Researcher: The target is an archaeal tRNA-intron lyase, possibly a single domain of it, and the binder is a 72-residue minibinder. How does the starting design sit?

Target sequence: MIGRIENGEIKIEGDMDELVEKGYGIKEGNYLKLKNYEALYLLFNGKIEIFDDKGNKIEKIEDFISKFLKEDPLLMIKYLIYRDIRSKGYVIREGYRFGNDFRVYERGKYDKKPAKYIIYGIFEGQVFNFGDLTELLRHTQALRKTLILAVVDRRTEVVYYTVSKLMV

Starting binder sequence: MSEDEFEMKLVKDKKGYVYLRLYNLKTNAPLYFPIGQAKSDEEYEEIAKKVKEELKELGIDIDSVDLDEIEQ

A model of the two together, with the target as the first chain:
């Protein structure tokens, strides 16, 4: 499956039905627009090939990472969380507000129920105080979703913390 | 994901800095959220009351305060 970089955007054209069904990207007209961490995940899994805006195939995944890290310093923390959640069999999509948050669906419930969880990524050692936490909680409560904090350590391991009670 | 997998407490260090500690019981890993500094037990009780009220508005009820010191 072929992706192309146009104006910093990663676009899939052609037979995109499997990717759409599995919750990858946003369909815009004739193409599927991928987030940088979605494209990186699909590259590592051998599901796509990507061509740059000059028409050259990106042969080394490291070159993709270097290019998009300049545009998004949070690429790797988002990718590590994204990869970990996908490996556990969950559909995970871009969150609503903070750039490093995700919405996550119950297993088998993508396209059947709304996302149940908001995952917010924190790098180990990042300053994150009580006021920051309550802001996130107000946001996730307004969306009626469960907040999960994902702390990424230096060894690329992710530890999850459920912060809010289920609101029944 | 059970609510019993996580423990939430207020803690204070030797210098009077107050944190909310969220503890993952499955991994035994703490996560600390700085709140402020209490210069006395009375100030700590005021902070604890405010934190409990704010969390209760968010649907989170913490009934007790465990005054642990955090080693530096």
């Amino acid at each position: 499956m072929i992706g192309r970089i146009e104006n910093g955007e990663i676009k899939i054209e052609g037979d995109m039905d499997e990717l759409v069904e599995k919750g990858y990207g946003i369909k815009e007209g004739n193409y599927l627009k991928l987030k940088n961490y979605e494209a990186l995940y699909l590259l590592f899994n051998g599901k796509i090939e990507i061509f740059d805006d000059k028409g050259n195939k990106i042969e080394k995944i490291e070159d993709f990472i270097s290019k998009f890290l300049k545009e998004d310093p949070l690429l790797m923390i988002k990718y590590l969380i994204y990869r970990d959640i996908r490996s556990k069999g969950y559909v995970i999509r871009e969150g609503y507000r903070f750039g490093n948050d995700f919405r996550v669906y119950e297993r088998g419930k993508y396209d059947k129920k709304p996302a149940k969880y908001i995952i917010y990524g924190i790098f180990e050692g990042q300053v994150f105080n009580f006021g920051d936490l309550t802001e996130l909680l107000r946001h996730t409560q307004a969306l009626r979703k469960t907040l999960i904090l994902a702390v990424v350590d230096r060894r690329t391991e992710v530890v999850y913390y459920t912060v809010s009670k289920l609101m029944v | 994901m059970s609510e019993d997998e996580f423990e939430m407490k207020l803690v204070k260090d030797k210098k009077g800095y107050v944190y909310l500690r969220l503890y993952n019981l499955k991994t035994n890993a703490p996560l600390y959220f700085p709140i402020g500094q209490a210069k006395s037990d009375e100030e700590y009780e005021e902070i604890a009351k405010k934190v409990k009220e704010e969390l209760k508005e968010l649907g989170i009820d913490i009934d007790s305060v465990d005054l642990d010191e955090i080693e530096q």

Modeller: Every structure and outcome here is computed, not measured. The binder's second and third strands meet the target around Tyr161 and Phe130, with hydrogen bonds to the backbone there. The binder's helix lies against target Phe130, Thr134, Leu137 and Arg138, and its N-terminus reaches target Tyr117 and Ile148. This design is our template, the best so far, until a mutant outranks it.

Researcher: Take leucine in place of both Phe33 and Ile35, and isoleucine in place of Leu55. All the old residues touch target Phe130, and Phe33 also meets Phe128, Asn129, Leu133 and Leu149. Better binder or worse?

Modeller: Far worse, by prediction, with no reliable pose. The edits stay hydrophobic, so shape may matter around target Phe130, but none can be singled out.

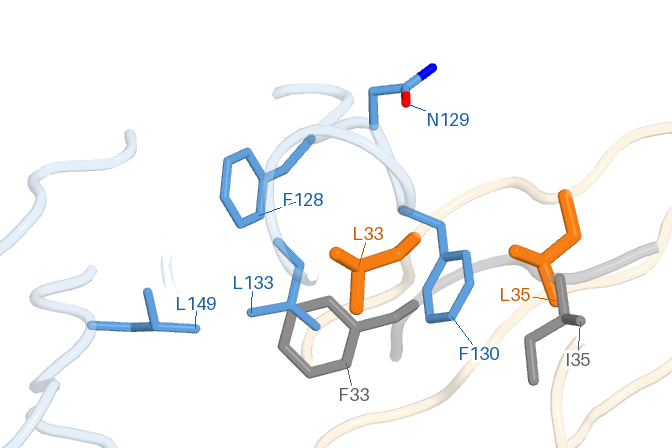
Leucines in place of binder Phe33 and Ile35 near target Phe128, Phe130 and Leu133, with old side chains gray, new ones orange and target residues blue. In every panel, a dashed line is a polar contact in that particular model; the text goes by what most predictions agree on, which may be fewer bonds.

Researcher: Now histidine in place of Val51, which touches target Phe130, and phenylalanine in place of Glu54, which meets target Thr134 and forms a salt bridge with Arg138. Keep or drop?

Modeller: Drop it; predicted binding suffers badly, and the binder cannot be placed with confidence. Losing the charge pair or putting a polar ring against target Phe130 could be responsible.

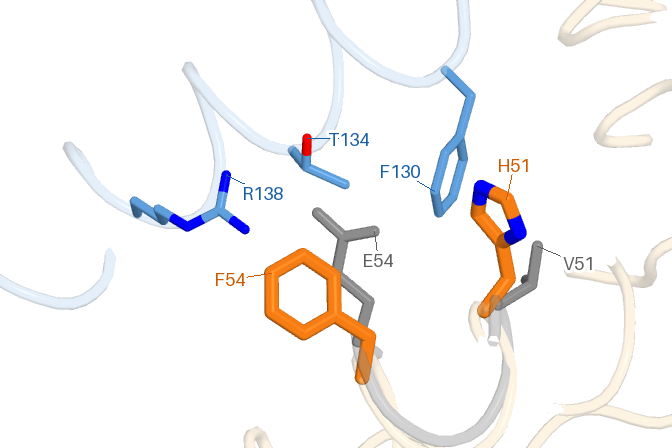
Histidine and phenylalanine in place of binder Val51 and Glu54, overlaid on the template's pose near target Phe130, Thr134 and Arg138.

Researcher: Is binding enhanced by tyrosine in place of Phe33, valine in place of Leu55 and leucine in place of Ile60? The first two belong to the cluster on target Phe130, while Ile60 touches target Leu137 and Ser164.

Modeller: No, it is predicted to be greatly diminished, without a dependable pose. Tyrosine's hydroxyl may fit poorly in that greasy patch, though the other edits could equally be at fault.

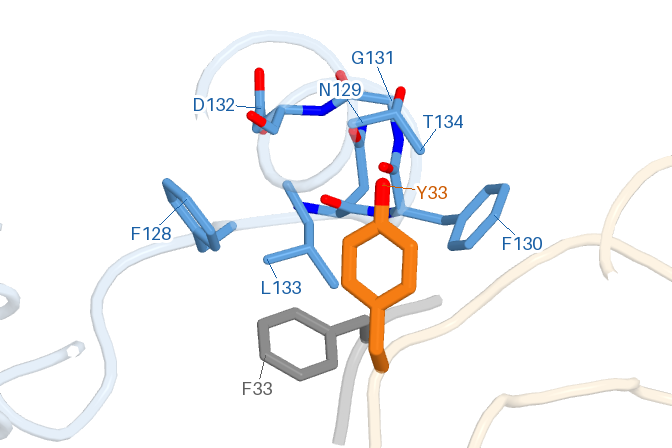
Tyrosine in place of binder Phe33, overlaid on the template's pose beside target Phe128, Phe130 and Leu133.

Researcher: Does proline in place of Leu22, which rests on target Tyr161, make a better or a worse binder?

Modeller: A much worse one, as modelled, with no convincing placement. Proline lacks the backbone NH used in strand pairing, so it probably disturbs the binder's second strand besides removing leucine's packing.

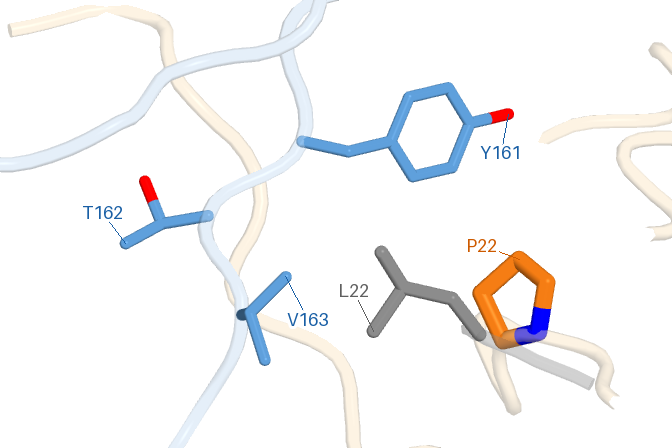
Proline in place of binder Leu22, with target Tyr161, Thr162 and Val163.

Researcher: Would you keep phenylalanine in place of Leu20 with glutamate in place of Leu55? Both leucines lie against target Phe130.

Modeller: Drop it; computed binding falls sharply and the pose is uncertain. Burying a carboxylate is costly, and the larger ring might crowd its neighbours, but their effects aren't separated.

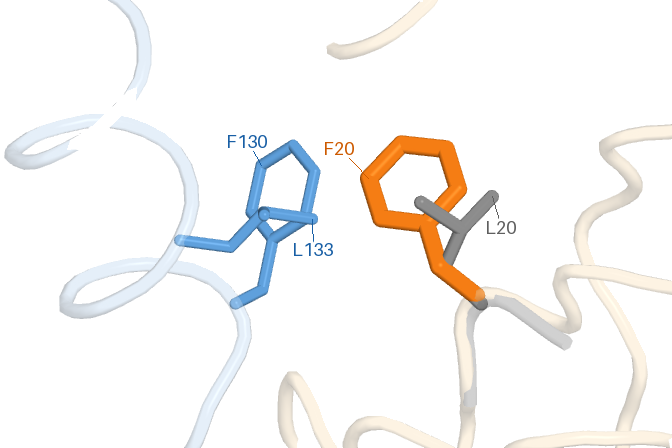
Phenylalanine in place of binder Leu20, overlaid on the template's pose near target Phe130 and Leu133.

Researcher: Is binding enhanced by isoleucine in place of Leu31, which touches target Val151 and Tyr161, plus aspartate in place of Leu55, next to target Phe130?

Modeller: No, the prediction is far weaker, with no trustworthy pose. An acid in the hydrophobic cluster is again a suspect, although isoleucine's different branching may contribute.

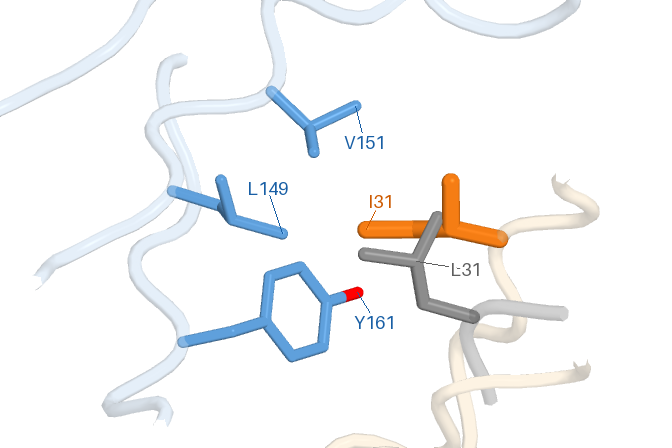
Isoleucine in place of binder Leu31, with target Leu149, Val151 and Tyr161.

Researcher: What about isoleucine in place of Phe33, alone? The ring spans target Phe128, Asn129, Phe130, Leu133 and Leu149. Better or worse?

Modeller: A better binder is predicted, and it becomes the template. Ile33 keeps target Phe128, Asn129 and Phe130 but gives up Leu133 and Leu149, while binder Asn24 gains target Val159. Contacts alone don't explain the improvement; perhaps a compact, beta-branched residue suits this strand and lets it settle.

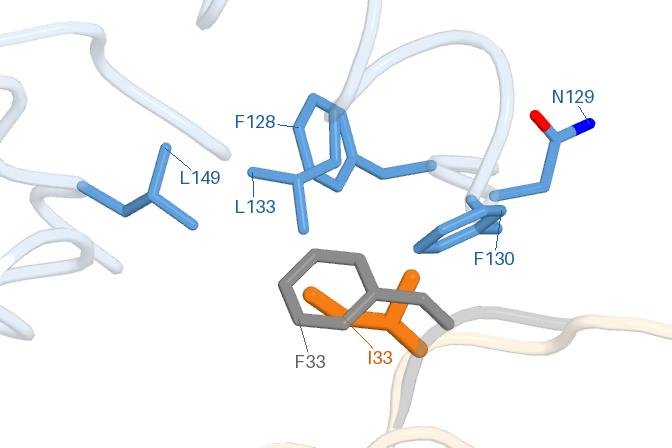
Isoleucine in place of binder Phe33, with target Phe128, Asn129, Phe130, Leu133 and Leu149.

Researcher: Next come histidine in place of Glu3, which only grazes target Thr146, Thr162 and Ser164, and arginine in place of Leu22, on target Tyr161. Keep or drop?

Modeller: Drop it; expected binding is far poorer, and no clear pose emerges. I suspect the arginine, since it replaces a firmer contact, but this pair can't establish that.

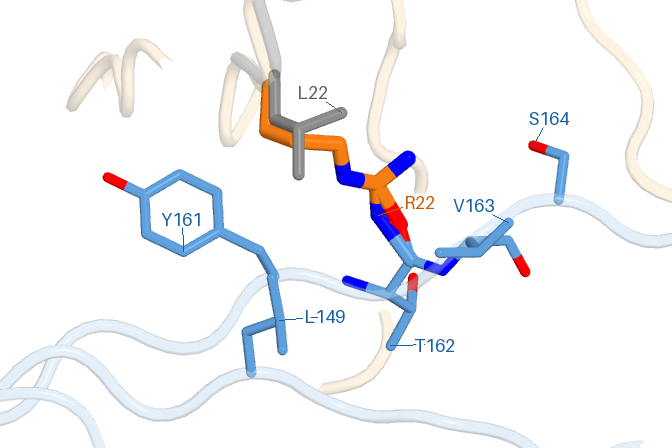
Arginine in place of binder Leu22, near target Leu149, Tyr161 and Val163.

Researcher: Try glutamate in place of Met8, glutamine in place of Leu31 and valine in place of Leu58. Met8 brushes target Val163, Leu31 meets target Val151 and Tyr161, and Leu58 covers target Thr134, Leu137 and Arg138. Is binding enhanced?

Modeller: No, it is heavily diminished in the prediction, and the binder finds no firm position. Each edit makes a hydrophobic side chain polar or smaller, so lost packing is a plausible shared cause.

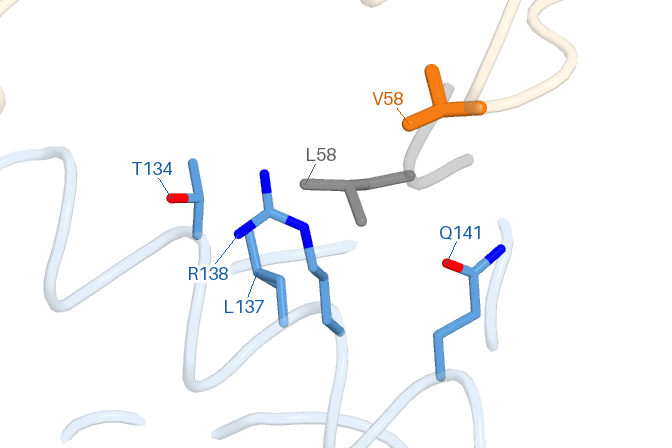
Valine in place of binder Leu58, overlaid on the template's pose by target Thr134, Leu137 and Arg138.

Researcher: Is the binder better or worse with serine in place of Glu57, which skims target Gln141?

Modeller: Neither; predicted binding stays comparable, and the template stands. Serine hardly reaches target Gln141 either, suggesting this position contributes little.

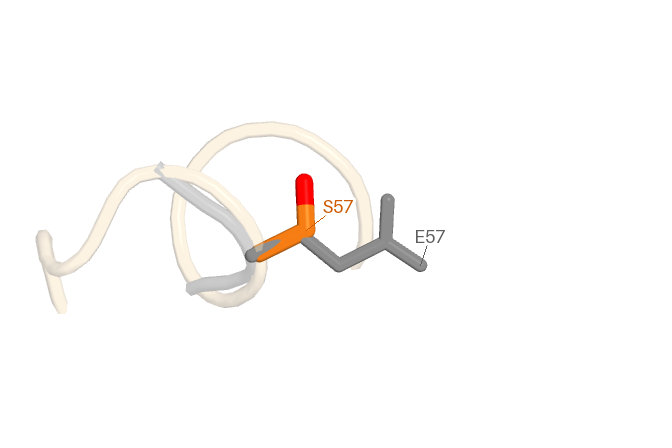
Serine in place of binder Glu57, with no target residue close enough to draw.

Researcher: Consider methionine in place of Leu20, serine in place of Ala29 and phenylalanine in place of Leu31. Leu20 touches target Phe130, Ala29's backbone bonds to target Tyr161, and Leu31 meets that tyrosine and Val151. Keep or drop?

Modeller: Either way; modelled binding hardly shifts, so the template remains. Phe31 adds target Ile122 and Phe128, binder Ile33 reaches target Leu133, and Ser29 preserves the backbone bond. Met20, however, scarcely touches target Phe130. The gains and the loss may cancel.

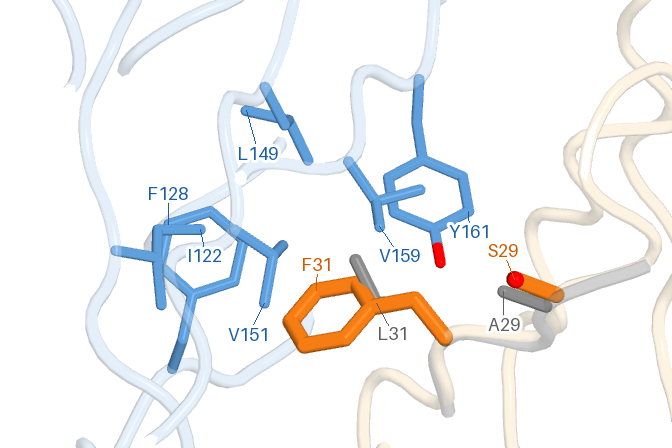
Phenylalanine and serine in place of binder Leu31 and Ala29, near target Ile122, Phe128, Val151 and Tyr161.

Researcher: Is binding enhanced by arginine in place of Leu22, the contact with target Tyr161, on its own?

Modeller: No, predicted binding drops steeply, with no credible pose. So arginine is enough for a large loss, without the histidine that accompanied it earlier. Together with the proline result, this suggests the site needs a hydrophobic side chain on a regular strand.

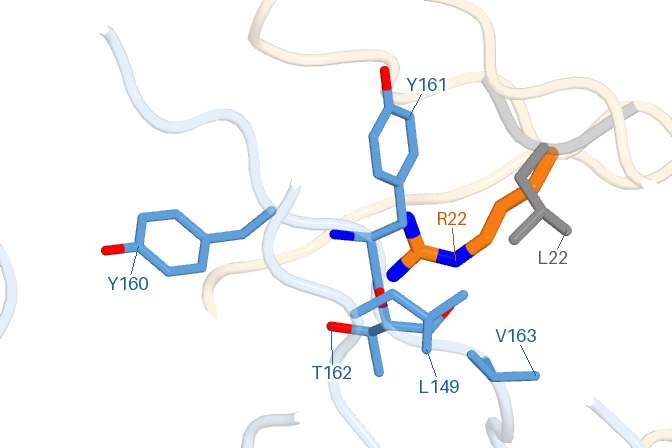
Arginine in place of binder Leu22, overlaid on the template's pose near target Leu149, Tyr161 and Val163.

Researcher: Now isoleucine in place of Ser2, which has no persistent target contact, and leucine in place of Tyr23, which just brushes target Tyr161. Better or worse?

Modeller: Better, by prediction, and both edits enter the template. Ile2 nestles against target Tyr90, Tyr117, Ile148 and Tyr160, and its backbone hydrogen-bonds to Tyr90. Binder Glu3 now touches and hydrogen-bonds to target Tyr117. Meanwhile binder Met1 leaves Tyr117 and Ile148, and binder Ile60 leaves target Ser164. Leu23 stays marginal, so a hydrophobic anchor among the tyrosines is the likelier explanation, though it isn't isolated.

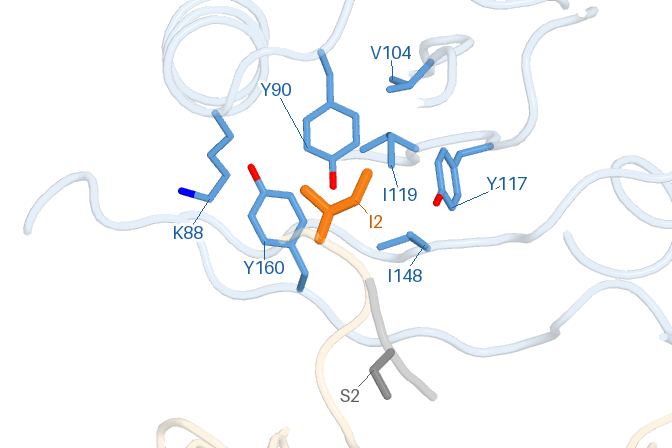
Isoleucine in place of binder Ser2 among target Tyr90, Tyr117, Ile148 and Tyr160, with the old binder overlaid on the new pose.

Researcher: Take threonine in place of Phe6, asparagine in place of Ala29 and phenylalanine in place of Leu58. Phe6 touches target Thr162. Ala29 meets target Val159 and bonds through its backbone to Tyr161. Leu58 covers target Thr134, Leu137 and Arg138, with a backbone bond to Gln141. Keep or drop?

Modeller: Keep it; computed binding improves, making this the template. Thr6 touches target Tyr161 and Thr162 and hydrogen-bonds to the latter's backbone. Binder Asp4 and Pro30 gain backbone bonds to target Thr162 and Tyr161, respectively. Asn29 retains alanine's contacts, and Phe58 covers the same residues but loses the bond to target Gln141. Closer hydrogen bonding along the target strand may explain the gain, which belongs to the edits jointly.

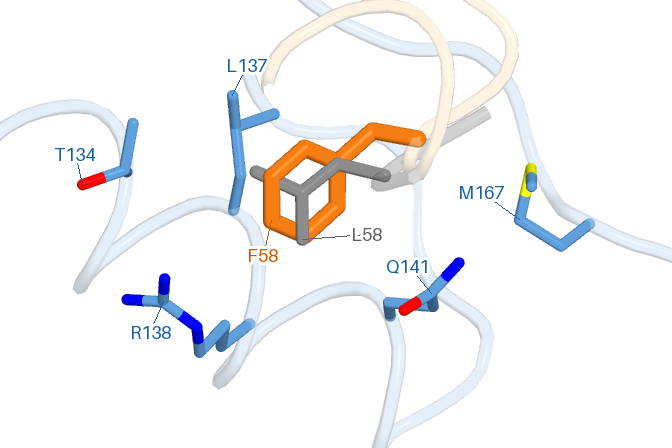
Phenylalanine in place of binder Leu58, with target Thr134, Leu137, Arg138 and Gln141.

Researcher: Is binding enhanced by valine in place of Ile35 and tryptophan in place of Leu55? Both old residues lean on target Phe130.

Modeller: No, it is essentially unaltered in the prediction, so neither edit is adopted. Both retain target Phe130, and Trp55 adds Leu133, Leu137, Val163 and a hydrogen bond to Thr134. Nearby, binder Glu54 trades target Phe130 for Thr134, binder Ile60 loses target Val163, binder Glu57 pairs with target Arg138, and binder Phe58's backbone bonds to target Gln141. The large ring apparently fits, but may merely redistribute the packing.

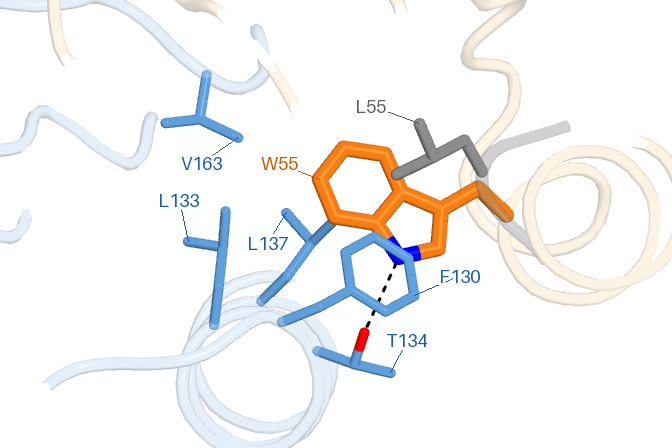
Tryptophan in place of binder Leu55, with target Phe130, Leu133, Thr134, Leu137 and Val163.

Researcher: Better or worse with glutamine in place of Asp4, whose backbone bonds to target Thr162?

Modeller: Neither; expected binding is similar, and the template is unchanged. Gln4 makes the same bond, and binder Ile2 picks up target Val104. Because the bond uses the backbone, the side chain probably matters little.

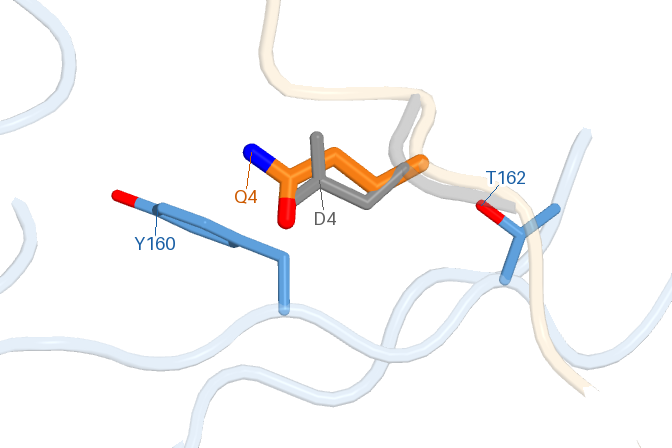
Glutamine in place of binder Asp4, with target Tyr160 and Thr162.

Researcher: Which design is best overall?

Modeller: The current template, carrying Ile2, Thr6, Leu23, Asn29, Ile33 and Phe58. It is predicted to bind far better than the start, with a confidently modelled interface.

Final binder sequence: MIEDETEMKLVKDKKGYVYLRLLNLKTNNPLYIPIGQAKSDEEYEEIAKKVKEELKEFGIDIDSVDLDEIEQ

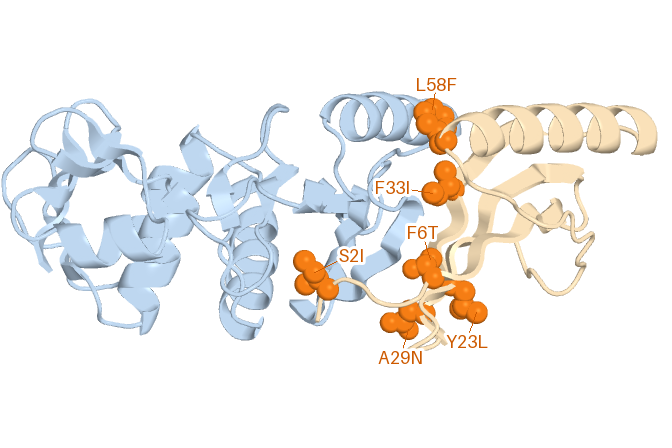
The final complex, with the target pale blue, the binder pale orange and side chains that differ from the start as orange spheres.

Researcher: What does this target want from a binder?

Modeller: The predictions favor hydrophobic cover for target Phe130, supplied by binder Leu20, Ile33, Ile35, Val51 and Leu55, with isoleucine preferred over phenylalanine at 33. They favor Leu22 and a sizeable hydrophobic residue at 31 against target Tyr161, and nonpolar residues at 58 and 60 against target Leu137. Hydrogen bonds from binder residues 4, 6, 24, 29 and 30 secure target Tyr160 through Thr162, while Pro34 pairs with the backbone of target Phe130. The N-terminal Ile2 anchor among the target's tyrosines, the small polar Thr6 and the aromatic Phe58 also look favorable, though each arrived with other edits.

The predictions argue most clearly against proline or arginine at binder position 22. Acids at 55, and polar replacements at 31 and 51, look risky but appeared only in combinations. Even conservative swaps around target Phe130 fared badly when made together, and extra contacts alone didn't ensure better predicted binding.